# A nanobody against SdhE, mutation by mutation

The starting design is a 116-residue nanobody that sets all three CDR loops against helices and loops of the bacterial FAD assembly factor SdhE. All structures and binding effects here are computed, not measured.

Target sequence: MNTQAPEHVDDLRRRLMYQSDHRGTKEMDIILGRFARDYVPDFSAEELADYANVLQLNDVDLYNWVTGQATPPANVVTPVLRKLLDHQPFDR

Starting nanobody: QLQLVESGGGLVQAGGSMRLSCAASGSIEYALMGWHRQAPGKQRELVAAIKGERTDYDDSVKGRFTISRDNTKNTVYLQMNSLKVEDTAVYYCARLNLLSREPEYWGQGTQVTVSS

Predicted complex (target, then binder):
Amino acid sequence: MNTQAPEHVDDLRRRLMYQSDHRGTKEMDIILGRFARDYVPDFSAEELADYANVLQLNDVDLYNWVTGQATPPANVVTPVLRKLLDHQPFDR
Amino acid sequence: QLQLVESGGGLVQAGGSMRLSCAASGSIEYALMGWHRQAPGKQRELVAAIKGERTDYDDSVKGRFTISRDNTKNTVYLQMNSLKVEDTAVYYCARLNLLSREPEYWGQGTQVTVSS
Repeated sequence: MNTQAPEHVDDLRRRLMYQSDHRGTKEMDIILGRFARDYVPDFSAEELADYANVLQLNDVDLYNWVTGQATPPANVVTPVLRKLLDHQPFDR
Repeated sequence: QLQLVESGGGLVQAGGSMRLSCAASGSIEYALMGWHRQAPGKQRELVAAIKGERTDYDDSVKGRFTISRDNTKNTVYLQMNSLKVEDTAVYYCARLNLLSREPEYWGQGTQVTVSS
């Protein structure tokens, strides 16, 4: 572990990577797992906190928003949620 | 149930331009949308896709075709420039399953005929 970085940030990053792969449905594991692999390694502490809040949202809502079956309320859309909504989980 | 209606096809001379439209009966803002085409005697092929701000194109149309979207009108467009006889096909708008990329919904298509 890099002693110059806060232990909390590195633990949070690892926890969010794990949580993204272990949502409990195949579809959400794939959608969130691929997103996390593309983005979470490079997230700032601010972006990690944002993503932690995204992962607390209801997975049925997240699925419907990510697939375009519903539009999220404007007040729910954070910078990280926007990145997730725009993400195309192809071949990664 | 989402419905998709294509329009804008017709006859055009080679080198010309044409813009196809696909009106959706509901929101498509974050959906994975695509244009497919099927030439006579050939298999249907995906030529362009869009989700959010990201687009992807088949190599045969790259630089000539542009997919875009107007969310306020629930409409996807395909701007086709520098048309070739080989672009002659029925063009279909589709909403694609995000993971499998297979069409979940598509319309009846619009004919594009490019004459030499």

Numbering runs sequentially along each chain, without an antibody scheme. In CDR1, Y30 lies against target P72 and L85 and hydrogen-bonds to R82, while L32 rests on target F90. In CDR2, K51 hydrogen-bonds to the target backbone at V66 and L85, and both K51 and R54 lean on target Q88. CDR3 places L98 against target I31, T67 and P89, L99 against target E27 and I30, and R101 against target F90.

Each step mutates the baseline, the best design so far, and only improvements carry forward.

## 1. R95Q

The R95Q variant is predicted to bind about as well as the starting design, which remains the baseline. Arginine grazes target G68 and Q69, whereas glutamine grazes T67. Binder Y30 loses its hydrogen bond to target R82, at no evident cost.

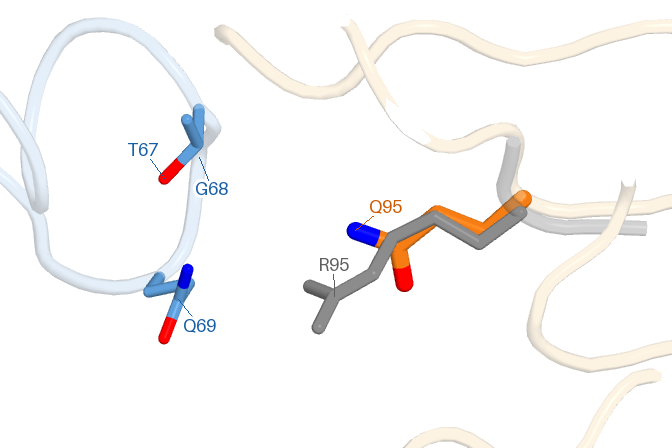
R95Q beside target T67, G68 and Q69, with the old side chain gray, the new one orange and target residues blue. In every panel, a dashed line is a polar contact in that particular model; some don't hold up in repeat predictions, and the text doesn't count them.

## 2. Y30T

Y30T tightens the modelled grip and is kept. Threonine gives up target P72 and R82, stays against L85 and hydrogen-bonds to the W65 backbone. Binder K51 and R95 gain hydrogen bonds to target Q88 and G68, respectively, so the smaller residue may let neighbouring loops settle closer.

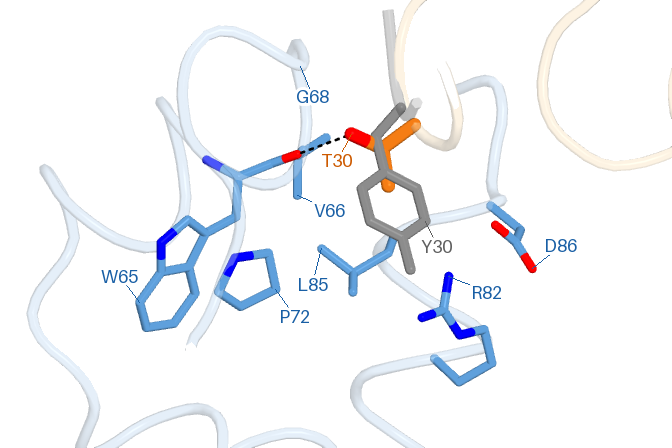
Y30T with target W65, P72, R82 and L85.

## 3. L32I+I50F

Introducing L32I+I50F sharply lowers predicted affinity, and the pair is dropped. Both original residues only brush target Q88, and the variant cannot be placed reliably. The contacts neither explain the loss nor single out a mutation.

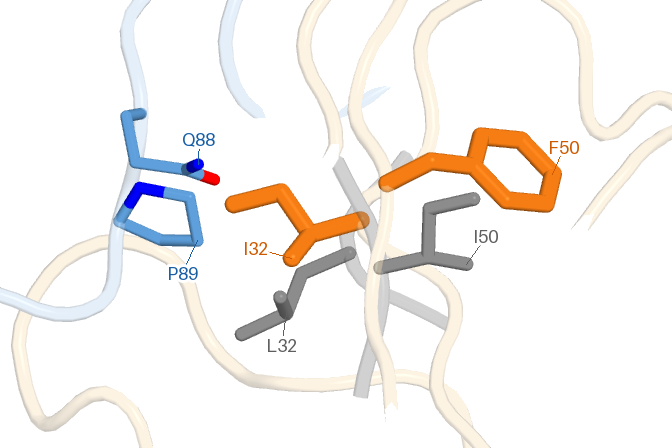
L32I+I50F near target Q88 and P89.

## 4. I50R+R54K

Computed binding after I50R+R54K is about the same, so the baseline stands. Position 50 still just skims target Q88. Lysine at 54 stays against Q88 but loses the backbone hydrogen bond there and the salt bridge to target D91, suggesting that neither is essential.

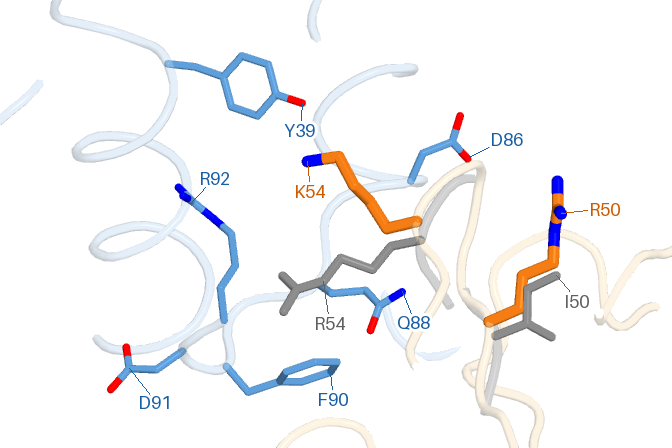
I50R+R54K with target D86, Q88, F90 and D91.

## 5. K51S+L99Y

For K51S+L99Y, the predicted change is a large decrease in binding, and neither is kept. In the baseline, K51 bonds to the target backbone at V66 and L85, and L99 meets target E27, I31 and F90. The variant has no dependable placement. Serine may be too short or tyrosine too bulky, but the effects cannot be separated.

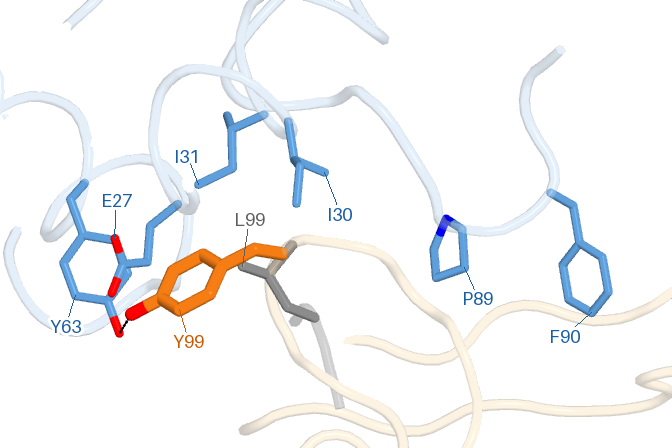
L99Y among target E27, I30, I31 and F90.

## 6. L32F

The L32F variant is a far weaker binder in the model and is discarded. Leucine makes only glancing contact with target Q88, and phenylalanine leaves the binding mode uncertain. The ring may not fit, though the contacts cannot establish that.

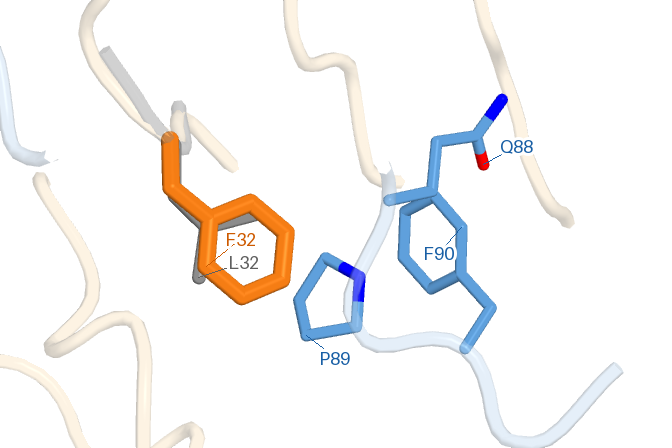
L32F beside target Q88, P89 and F90.

## 7. L98D

L98D greatly loosens the predicted grip and is dropped. Leucine nestles among target I31, V66, T67 and P89; with aspartate, no convincing complex emerges. Burying a carboxylate in this largely nonpolar patch is probably too costly.

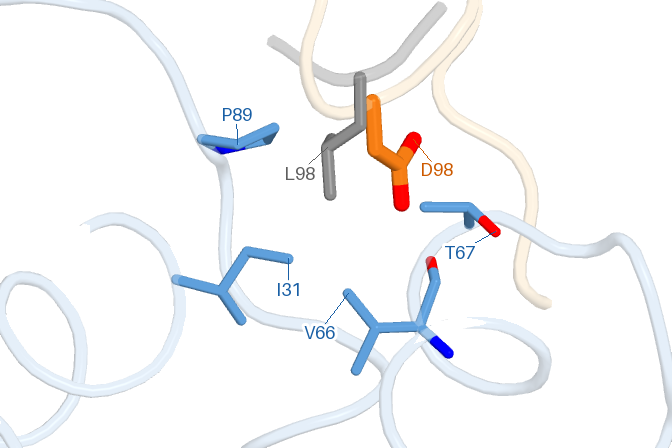
L98D among target I31, V66, T67 and P89.

## 8. T30W+R54S

Introducing T30W+R54S raises computed affinity, and both enter the baseline. Tryptophan retains target L85 but loses the W65 backbone bond. Serine trades the salt bridge with target D91 for hydrogen bonds to Q88 and the D86 backbone. Binder E53 also bonds to target D86, while binder E29 loses its salt bridge to target R82. A closer CDR2 could explain the gain, but neither mutation is isolated.

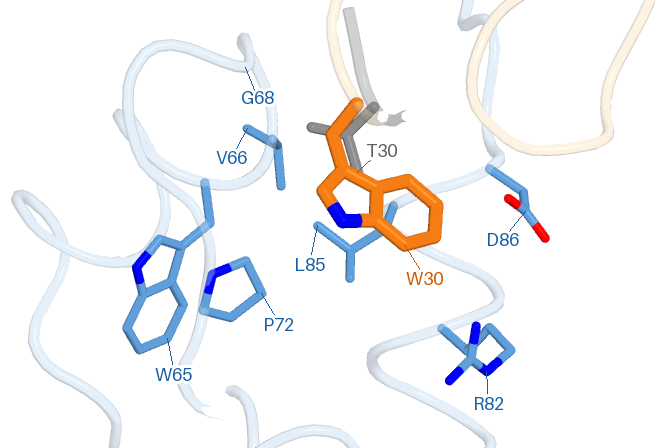
T30W with target W65, P72, L85 and D86.

## 9. L32Y+R101S

Predicted binding after L32Y+R101S is much weaker, and the pair is set aside. Position 32 shifts from target Q88 to P89 and F90, while position 101 lets go of F90. Binder S54 also loses its hydrogen bonds to target Q88. An aromatic at 32 again accompanies a loss, though removing arginine may contribute.

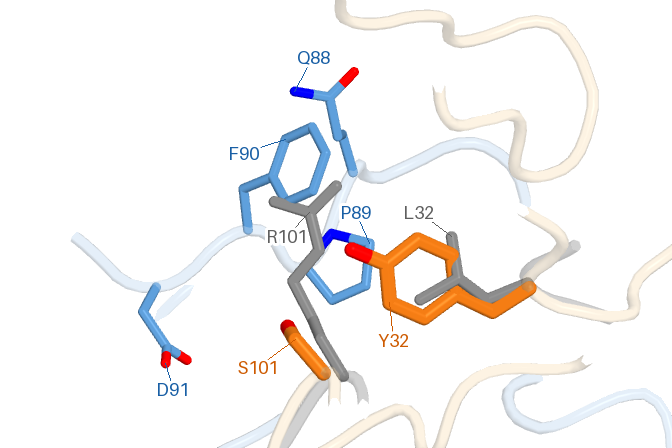
L32Y+R101S with target Q88, P89, F90 and D91.

## 10. E29D+G52S

For E29D+G52S, the model gives an increase in binding, and both carry forward. Position 29 goes from no stable contact to grazing target G68. Where glycine scarcely reached target D86, serine sits against it and forms a hydrogen bond, and binder W30 bonds to D86 too. A hydroxyl suits that acidic partner, although E29D may share the credit.

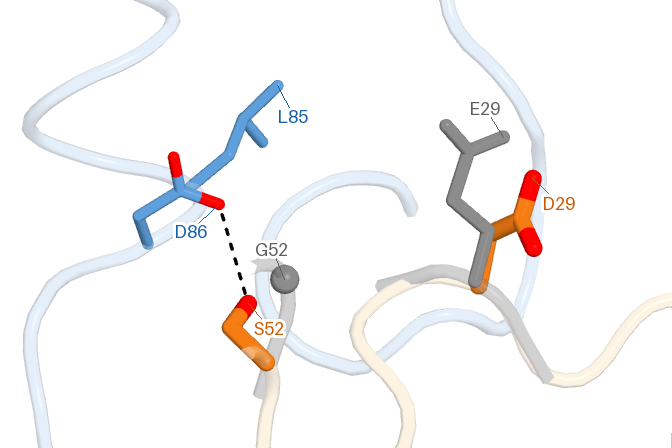
E29D+G52S with target L85 and D86.

## 11. R95Y

The R95Y variant is the stronger predicted binder and becomes the baseline. The hydrogen bond from position 95 moves along the target backbone from G68 to T67. Binder L98 picks up target V66 and binder L99 picks up target I30, so the rigid ring may help seat CDR3.

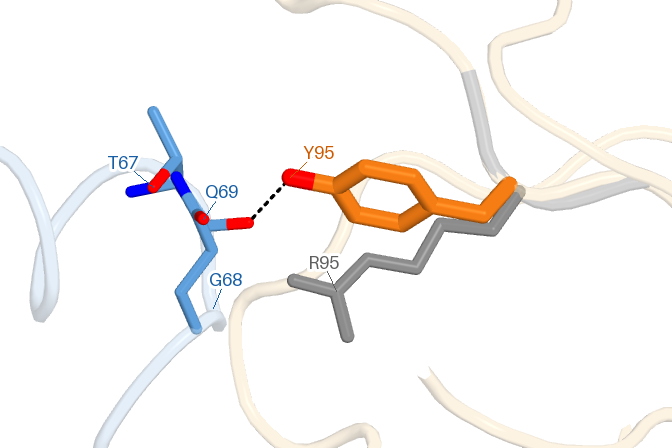
R95Y beside target T67, G68 and Q69.

## 12. Y95A

Y95A markedly loosens the modelled grip, so tyrosine stays. Alanine loses the bond to target T67 and makes no lasting contact, and binder L99 slips from target I30. This supports a role for tyrosine's reach, and perhaps its bulk.

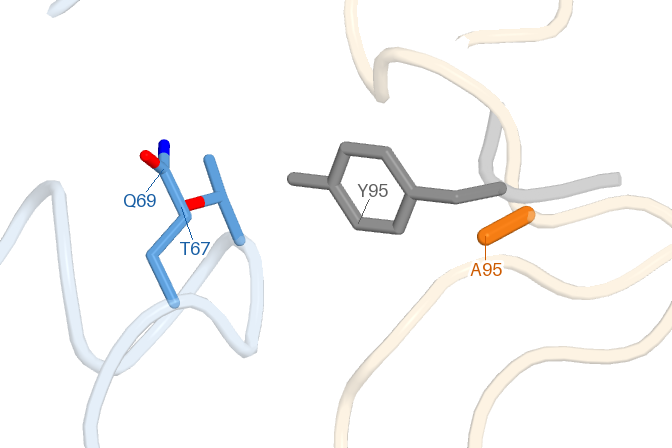
Y95A near target T67 and Q69.

## 13. W30T

Introducing W30T increases predicted affinity, and the reversion is kept. Threonine relinquishes target P72 and D86, holds L85 and bonds to the backbone of W65 and G68. Binder D29 gains a salt bridge to target R82, although it also nears the like charge of target D86. In hindsight R54S may have driven step 8, but the background has since changed.

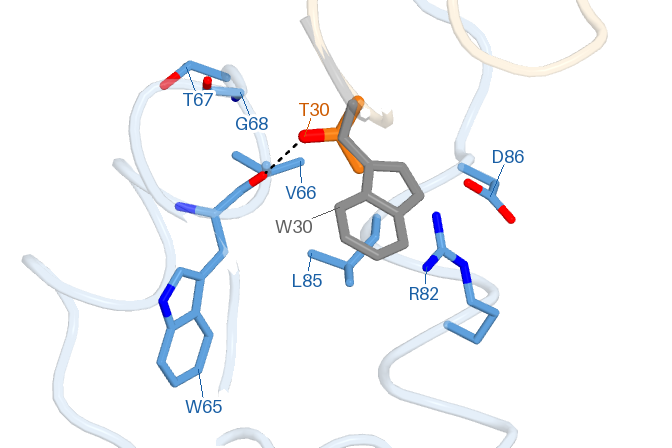
W30T with target W65, G68, L85 and D86.

## 14. T30A+S52T

Computed binding after T30A+S52T is far weaker, and the baseline holds. Alanine lacks the hydroxyl for the bonds to target W65 and G68, and only skims that surface. Threonine at 52 still meets target D86 but no longer hydrogen-bonds to it. Either loss could matter, as could binder R101 leaving target F90.

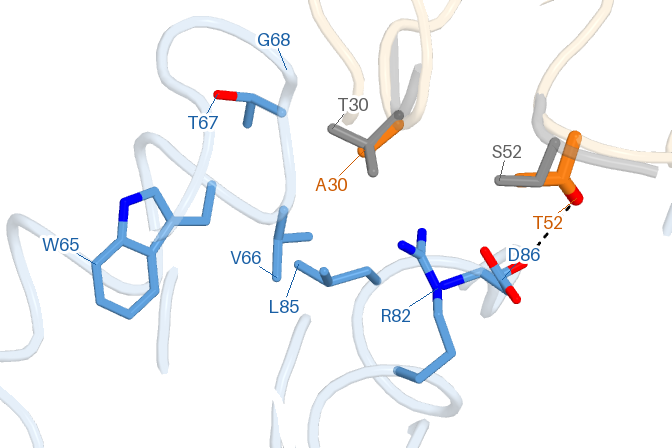
T30A+S52T with target W65, G68, L85 and D86.

## 15. S52G

For S52G, the prediction is a steep decrease in binding, so serine stays. Glycine loses hold of target D86, and binder A49 and S54 come away from target F90. This isolates the value of S52, which probably both engages D86 and positions CDR2.

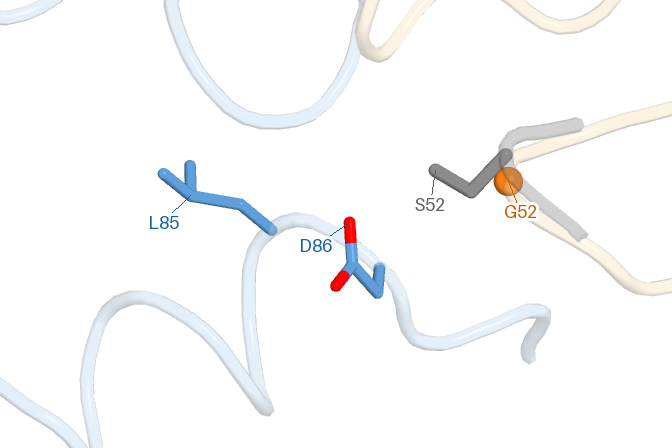
S52G beside target L85 and D86.

## 16. A31Y

The A31Y variant is expected to bind much more weakly and is discarded. Alanine lightly touches target T67 and G68, whereas tyrosine presses on G68. Binder Y95 loses its bond to target T67, and CDR2 loses contacts with target P89 and F90, as though the ring props the interface open.

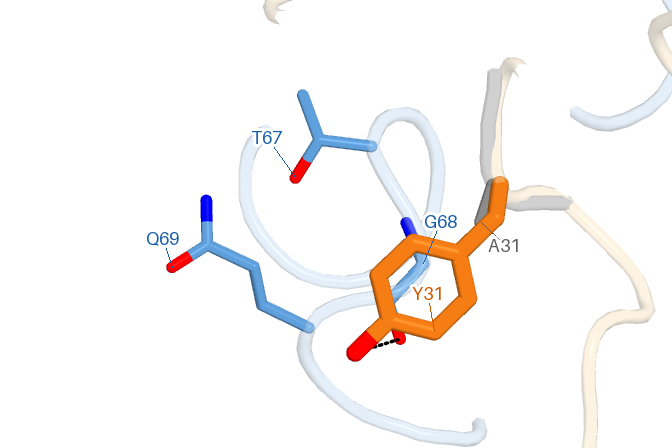
A31Y beside target T67, G68 and Q69.

## 17. I50L+S52M

I50L+S52M loosens the predicted grip and is not kept. Position 50 remains peripheral, brushing target Q88 instead of F90. Methionine spreads over target R82, L85 and D86, bonding to D86 only through its backbone. CDR1 gains hydrogen bonds to target T71 but loses the R82 salt bridge and G68 bond. The added packing apparently fails to compensate, though I50L may also contribute.

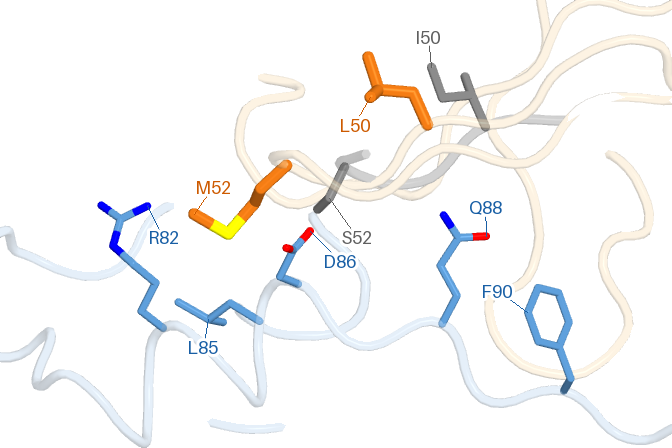
I50L+S52M with target R82, L85, D86, Q88 and F90.

## What SdhE wants from a binder

The best design comes from step 13. It carries E29D+Y30T+G52S+R54S+R95Y and is predicted to bind far better than the start, with a confidently modelled interface.

Final nanobody: QLQLVESGGGLVQAGGSMRLSCAASGSIDTALMGWHRQAPGKQRELVAAIKSESTDYDDSVKGRFTISRDNTKNTVYLQMNSLKVEDTAVYYCAYLNLLSREPEYWGQGTQVTVSS

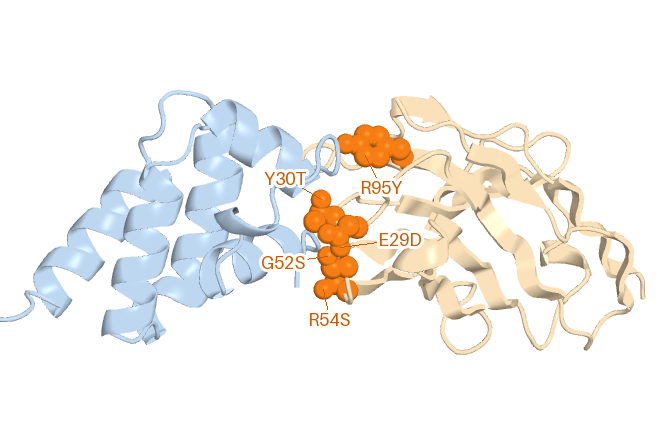
The final complex, with the target pale blue, the binder pale orange and side chains that differ from the start as orange spheres.

The predictions favor side chains that hydrogen-bond to the target's backbone: a small hydroxyl-bearing T30 for target W65 and G68, a long K51 for target V66 and L85, and Y95 for target T67. They also favor serine at 52, facing target D86. Binder D29, paired with target R82, and S54, against target Q88 and F90, fit this arrangement, but like K51 they are never tested alone.

Alongside these, the models favor nonpolar packing by binder L98, and probably L99, around target I31. Target F90 is surrounded by binder residues including L32 and R101, the latter also forming a salt bridge with target D91.

The predictions argue against a negative charge at binder position 98, aromatic bulk at 31 or 32, and stripping the side chain from 52 or 95. At position 30, they prefer threonine's well-placed hydroxyl to the larger surface of tyrosine or tryptophan.